Substitutions in a minibinder against a universal stress protein

The target was a universal stress protein from Fastidiosibacteraceae, or possibly one domain of it: MDNLQNKPLRVLYALDIYEKHKCIIDEASLRLFPQNTEFHIITVIPKVLDTTGFLIGVINELNQNQLDAAKSKLMQLVSPLETQYHFASAVIIDNSVVSAISEYVDHQHIDCVIINGQKHGLWERHVTGNQEKIVGMLDCDVIISKKSYLNRINKQVQKKRELIH

The starting design was a 69-residue minibinder: MDEEEALRKLLEALLAYREAREELGGRDDEERVVAETDDFIIVLRSPRSDEIIDYMIEKLEEILKELEE

The two are predicted to dock like this:
Amino acid sequence: MDNLQNKPLRVLYALDIYEKHKCIIDEASLRLFPQNTEFHIITVIPKVLDTTGFLIGVINELNQNQLDAAKSKLMQLVSPLETQYHFASAVIIDNSVVSAISEYVDHQHIDCVIINGQKHGLWERHVTGNQEKIVGMLDCDVIISKKSYLNRINKQVQKKRELIH
Amino acid sequence: MDEEEALRKLLEALLAYREAREELGGRDDEERVVAETDDFIIVLRSPRSDEIIDYMIEKLEEILKELEE
């Protein structure tokens, strides 16, 4: 208990900001940590590559537009919470979500990572399908929130069984 | 899942983890203790994990009591 008050926890929320379902960052989830906690929020977006070399100008503009859009979306999520909490936030361009998170954890000395499992894109391939690998690669405490889609599917099956019952 | 239900399931996972850790004597940080539920995967393996778990359980109980009112 005394260590939490004297040495702030460093907590990282790793989010897919394009998830259509609610983000797990809200006042209730932030209250799970001591008031002096140093919160970090990152999102990882892919880099579009031009393997031919002929489209570099178009590809660079596309990557910059995606970066700008991700920064804007991340700020929309964080701004309401900054009245009560201090956040460090970043958009990371990397084609490996797990590597990006691992490097951030190492460089920022993160104590606990909270990851929201998502169904789409880069996050689905690296987070949802490789959860044991993610846990094995991170050198900190890890909490992975599974997808709301899985719970919705389970609720549909349960309702069907209740009708038979 | 709504947020209240998710918080209840997180509390369940943390309590299960704490019971498992106590059975192991609370000393083997190299054996990763995993609490897995339908909604969460939790791996707590750092020296600070016991402090984090106790704090999180206390706060989850407070938050859930507030939501019931």
């Amino acid at each position: 208990m005394d260590n939490l008050q004297n040495k702030p926890l460093r907590v990282l929320y790793a989010l897919d900001i394009y998830e259509k379902h609610k983000c797990i960052i809200d006042e209730a989830s932030l209250r799970l940590f001591p008031q002096n906690t140093e919160f970090h929020i990152i999102t990882v977006i892919p880099k579009v590559l031009d393997t031919t070399g002929f489209l570099i100008g178009v590809i660079n503009e596309l990557n910059q537009n995606q970066l700008d859009a991700a920064k804007s979306k991340l700020m929309q999520l964080v701004s309401p919470l900054e009245t009560q909490y201090h956040f460090a936030s970043a958009v990371i361009i990397d084609n490996s979500v797990v590597s990006a998170i691992s490097e951030y954890v190492d460089h920022q000395h993160i104590d606990c990572v909270i990851i929201n499992g998502q169904k789409h894109g880069l996050w689905e391939r690296h987070v949802t399908g490789n959860q044991e690998k993610i846990v094995g690669m991170l050198d900190c405490d890890v909490i992975i929130s599974k997808k709301s889609y899985l719970n919705r599917i389970n609720k549909q099956v349960q309702k069907k069984r209740e009708l038979i019952h | 899942m709504d947020e209240e239900e998710a918080l209840r399931k997180l509390l369940e996972a943390l309590l299960a983890y704490r019971e498992a850790r106590e059975e192991l004597g609370g000393r083997d940080d190299e054996e990763r203790v995993v609490a897995e539920t339908d909604d969460f995967i939790i791996v707590l393996r750092s020296p600070r994990s016991d402090e984090i778990i106790d704090y999180m359980i206390e706060k989850l109980e407070e938050i859930l009591k507030e939501l019931e009112e």

In the starting model, the binder's second strand paired with the target's strand at V142 to I144, with further backbone bonds to target D141 and K146. The binder's second helix lay across a largely hydrophobic patch formed by target L9, L32, F33 and P34. All structures and outcomes here were computed by comparing predicted complexes, and none was measured. Each variant was built on the incumbent, the best design up to that point.

Variant 1. We start with L44M/Y55I/K59R. Binder L44 lay against target D141, Y55 covered target L4, L32, F33 and P34, and K59 rested on target L32. The predicted hold on the target was stronger, and this became the incumbent. The pose shifted: M44 stayed by target D141, I55 met target L9 and P34, and R59 lay over target L32 and F33 while hydrogen-bonding to the backbone of R31. Arginine's longer reach may have helped, but the three substitutions share the credit.

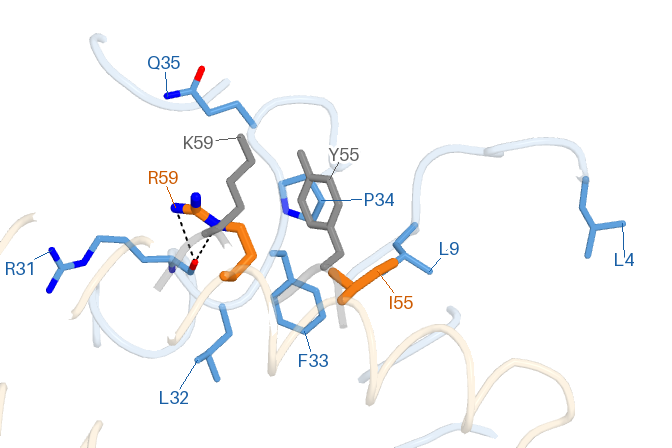
Y55I and K59R near target L9, R31, L32, F33 and P34, with old side chains gray, new ones orange and target residues blue. The close-ups each come from a single predicted structure, whose polar contacts are dashed; only those that persist from model to model count as bonds in the text.

Variant 2. Next came E3N/E51D/I55S. Binder E3 had a salt bridge to target R31 and touched I153, E51 grazed target K7, and I55 sat on target L9 and P34. The prediction placed this variant about level with the incumbent, which stayed. In a shifted pose, N3 hydrogen-bonded to target D26, while D51 and S55 made little contact. Binder E66 picked up the bridge to target R31, perhaps offsetting the losses.

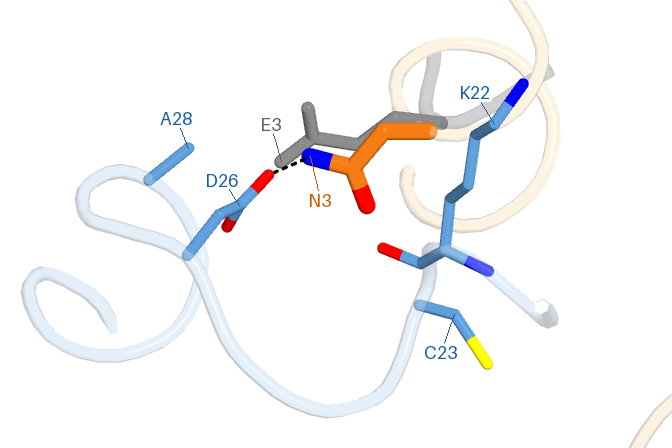
E3N near target D26 and A28, with the old binder laid onto the new pose.

Variant 3. L60W replaced a binder leucine that rested on target L32. Predicted binding worsened. The tryptophan lay against target R31 instead, so I infer that the large ring fitted poorly where the two leucines had met.

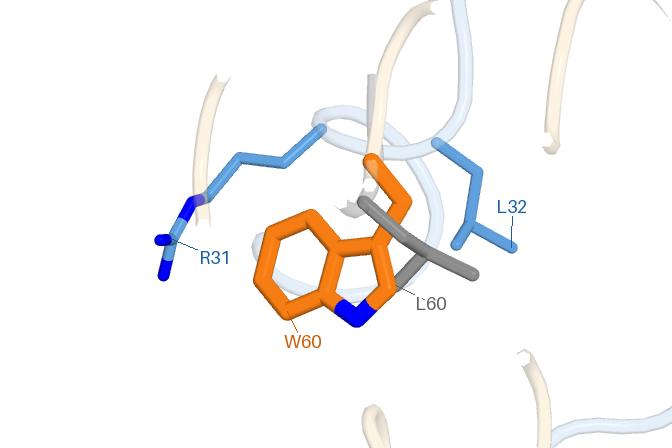
L60W beside target R31 and L32.

Variant 4. M44Y changed the binder methionine lying against target D141. My read of the prediction was a probable loss in affinity. Tyrosine hardly reached that aspartate, and binder I41 lost its packing against target I144. A flexible chain may suit this spot better than a rigid ring.

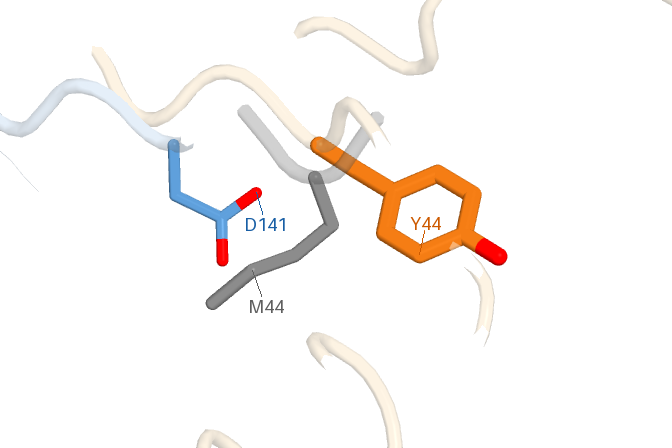
M44Y beside target D141.

Variant 5. In L7I/I41V/R59G, binder L7 had only brushed target Y149, I41 had contacted target W123, I144 and K146, and R59 had engaged target R31, L32 and F33. The modelled hold was weaker. I7 remained peripheral, V41 kept only its backbone pairing with target I144, and G59 scarcely touched target L32. Either shortened side chain could explain the loss, and glycine also tends to destabilize a helix.

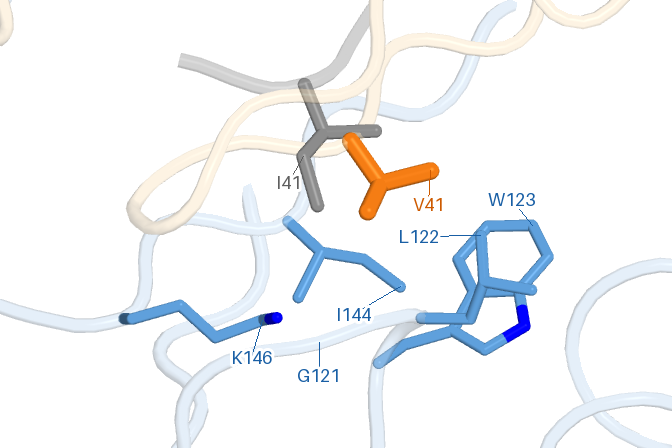
I41V near target W123, I144 and K146.

Variant 6. I55A trimmed the binder isoleucine on target L9 and P34. It came out about even with the incumbent in the prediction and was not kept. Alanine still touched target P34, suggesting that this position needed little bulk.

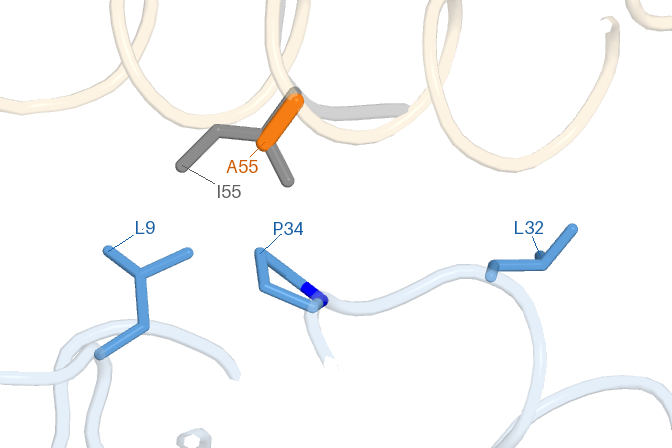
I55A near target L9, L32 and P34.

Variant 7. F40Y added a hydroxyl to the binder ring lying against target S145 and Y149. Predicted binding improved, giving a new incumbent. Y40 remained against target S145 and now touched and hydrogen-bonded to target D26. This substitution came alone, so the gain was its own, and the likely reason is that a carboxylate makes a good acceptor for a tyrosine hydroxyl.

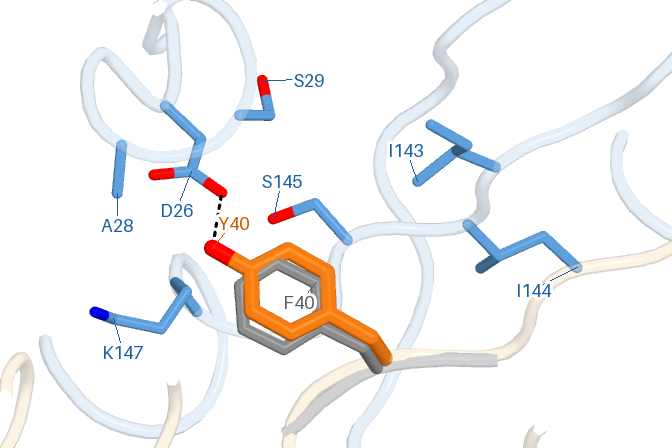
F40Y near target D26, S29 and S145.

Variant 8. Then came I41R/R45K/E66Y. Binder I41 paired with target I144 and touched K146. Binder R45 hydrogen-bonded to the backbone of target V135 and L138, with further contacts at C140 and D141, while E66 had no stable partner. I read the prediction as a probable gain in affinity, and all three were carried forward. R41 kept the strand pairing, K45 reproduced the arginine's contacts, and Y66 found no lasting partner. Nearby, binder E36 gained a salt bridge to target K146, and D38 a backbone bond to target S148. Those may have contributed, but no substitution can be singled out.

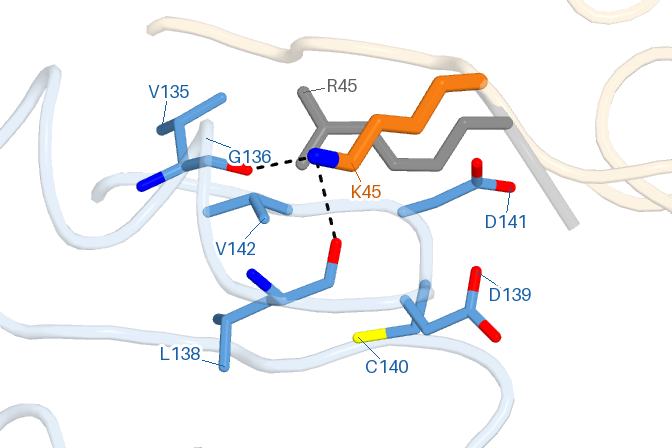
R45K near target V135, L138, C140 and D141.

Variant 9. Before E36D/D38P/I52L, binder E36 and D38 made those bonds to target K146 and S148, and I52 rested on target L9. The predicted hold was essentially unchanged, so the incumbent remained. D36 preserved the salt bridge, P38 lost the backbone bond, and L52 lay against target F33, C112 and D141. Gains and losses may have balanced.

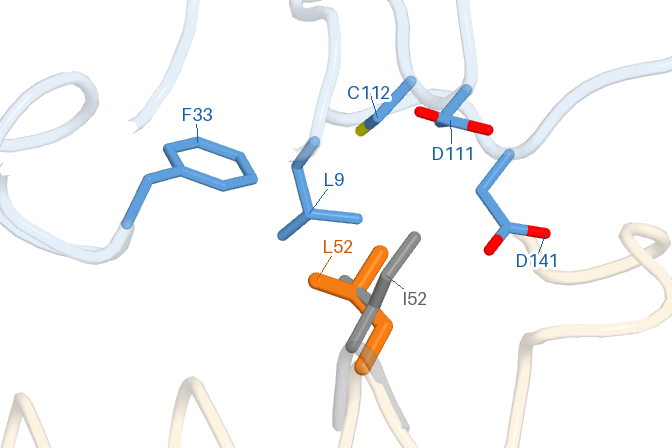
I52L near target L9, F33, C112 and D141.

Variant 10. Y40T replaced the binder tyrosine that contacted target D26 and S145. The calculation put it far below the incumbent. Threonine only grazed target I143 and I144, and the binder's first helix lost contacts with target A28, R31 and L32. Threonine has a hydroxyl too, but presumably lacks both the reach and the ring surface needed here.

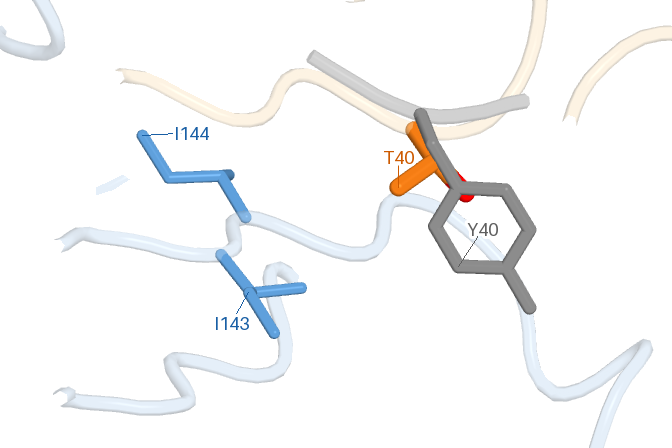
Y40T near target I143 and I144, with the old binder laid onto the new pose.

Variant 11. Consider D2A/D39E/I63A. Binder D2 brushed target R152, and I63 lay against target R31. Binder D39 paired with the backbone of target K146, touched Y149 and formed a salt bridge with R152. Computed binding worsened. Neither alanine held a contact, and E39 kept the backbone pairing but lay against target K147 and L150, without the bridge. Lost packing at binder position 63 is one possible cause, though it was never tested alone.

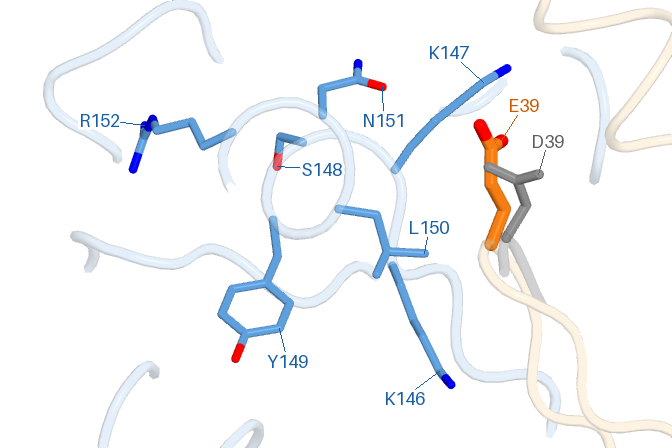
D39E near target K146, K147, Y149, L150 and R152.

Variant 12. D38P/D39A/E51A removed three binder acids: D38, bonded to target S148; D39, bridged to target R152; and E51, which skimmed target N6. My reading was probably no real difference in predicted affinity, and the incumbent stood. P38 and A51 made only faint contact, while A39 retained just the backbone pairing with target K146. The bridge to target R152 therefore looked dispensable, and an unlikely sole explanation for the previous loss.

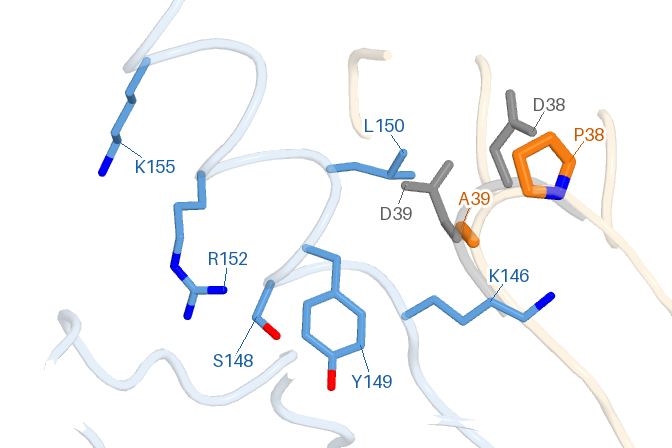
D39A and D38P near target K146, S148, Y149 and R152.

Variant 13. E3D/I52V/I55V shortened three binder side chains. E3 had contacted target A28 and R31, both isoleucines had touched target L9, and I55 also met P34. The predicted hold was much weaker. Both valines still reached target L9, but D3 formed salt bridges with target K147 and R152 instead of R31, and binder Y40 lost target D26. Disturbing that tyrosine could account for the drop, although which substitution did so is unresolved.

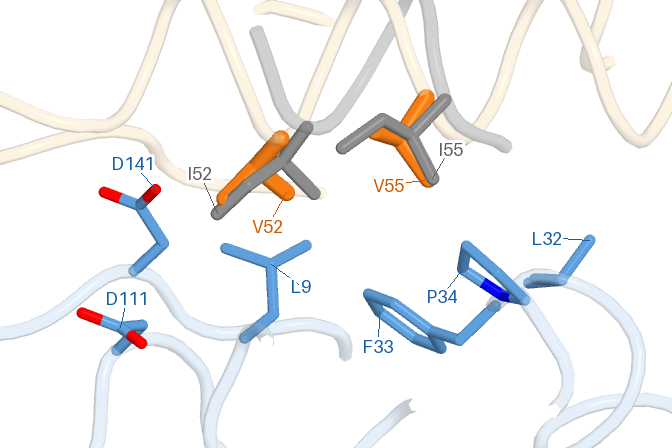
I55V and I52V near target L9, F33 and P34.

Variant 14. With E31I/E36D/D39W, binder E31 had been barely in reach of target V135, E36 had bridged to target K146, and D39 had contacted target K146, Y149 and R152. The model ranked it alongside the incumbent, which was retained. I31 stayed marginal, D36 kept the bridge, and W39 lay against target K147 with its backbone pairing intact. Apparently the main chain mattered more than the side chain at position 39.

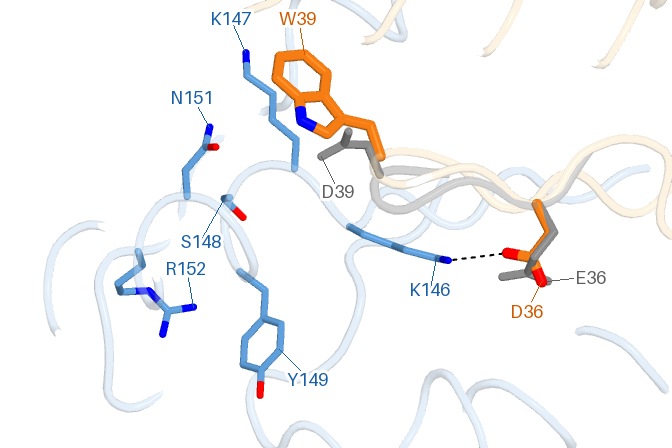
D39W and E36D near target K146, K147, Y149 and R152.

Variant 15. In E3Q/S49A/E68A, binder E3 had contacted target A28 and bridged to R31, S49 had hydrogen-bonded to target D141, and E68 had no regular partner. Predicted binding held, and the incumbent stayed. Q3 lay against target A28 and Y149, A49 just brushed target D141, and A68 remained free. Neither the salt bridge nor the serine's hydrogen bond seemed essential.

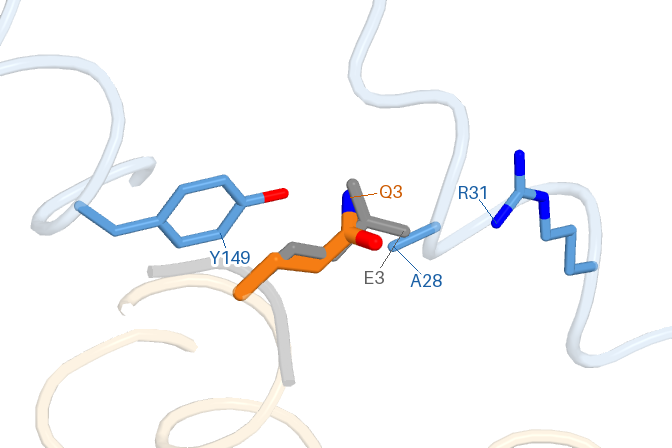
E3Q near target A28, R31 and Y149.

Variant 16. L10I/K45V/S49Y altered binder L10, which rested on target L32; K45, which bonded to the backbone of target V135 and L138; and S49, which bonded to target D141. I read the prediction as a probable large loss in affinity. The model could not place the binder reliably, so contacts offer no explanation. On chemical grounds, valine cannot replace lysine's side-chain hydrogen bonds, and tyrosine might crowd a serine's space, but both ideas are conjecture.

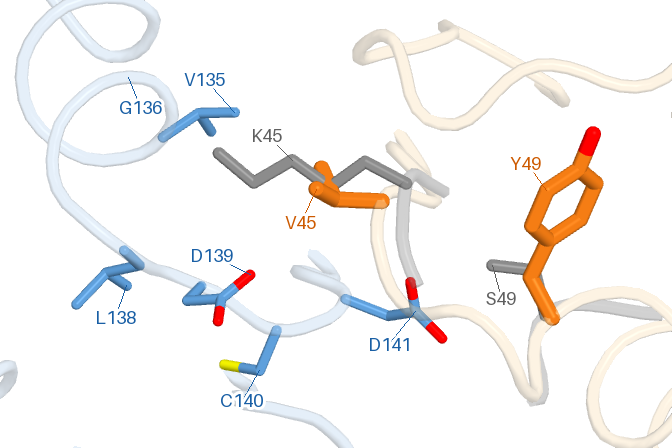
K45V and S49Y near target V135, L138 and D141.

The best design was therefore variant 8, carrying F40Y/I41R/L44M/R45K/Y55I/K59R/E66Y. It had a confidently modelled interface and was predicted to bind far better than the starting design.

Its sequence was: MDEEEALRKLLEALLAYREAREELGGRDDEERVVAETDDYRIVMKSPRSDEIIDIMIERLEEILKYLEE

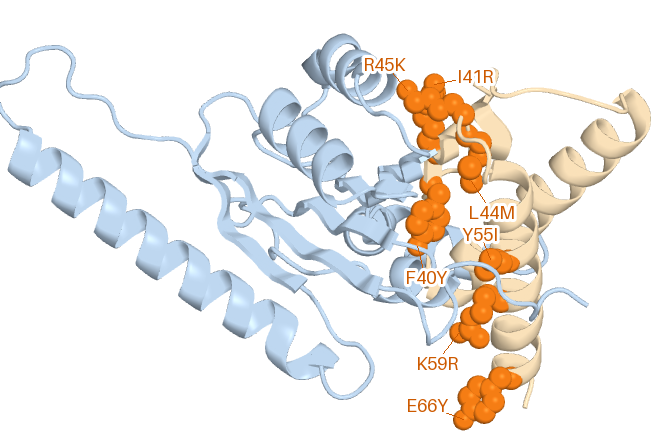
The whole final complex, with the target pale blue, the binder pale orange and side chains that differ from the start as orange spheres.

So what did this target want? The predictions favored a binder whose main chain, at positions 39, 41 and 43, paired with target K146, I144 and V142. The clearest side-chain preference was tyrosine at binder position 40, reaching target D26. They also favored designs with methionine at 44 and a long, basic hydrogen-bond donor at 45, facing the backbone of target V135 and L138. Along the binder's second helix, they favored leucine at 60 against target L32, in company with isoleucine or leucine at 52, arginine at 59 and isoleucine at 63, though those three were only varied in combinations.

The models tolerated alanine at binder positions 39, 49 and 55, and neutral amides at 3. They argued against threonine at 40, tyrosine at 44 and tryptophan at 60. They also disfavored L7I/I41V/R59G and D2A/D39E/I63A, and strongly disfavored E3D/I52V/I55V and L10I/K45V/S49Y, without revealing which member of each set was responsible.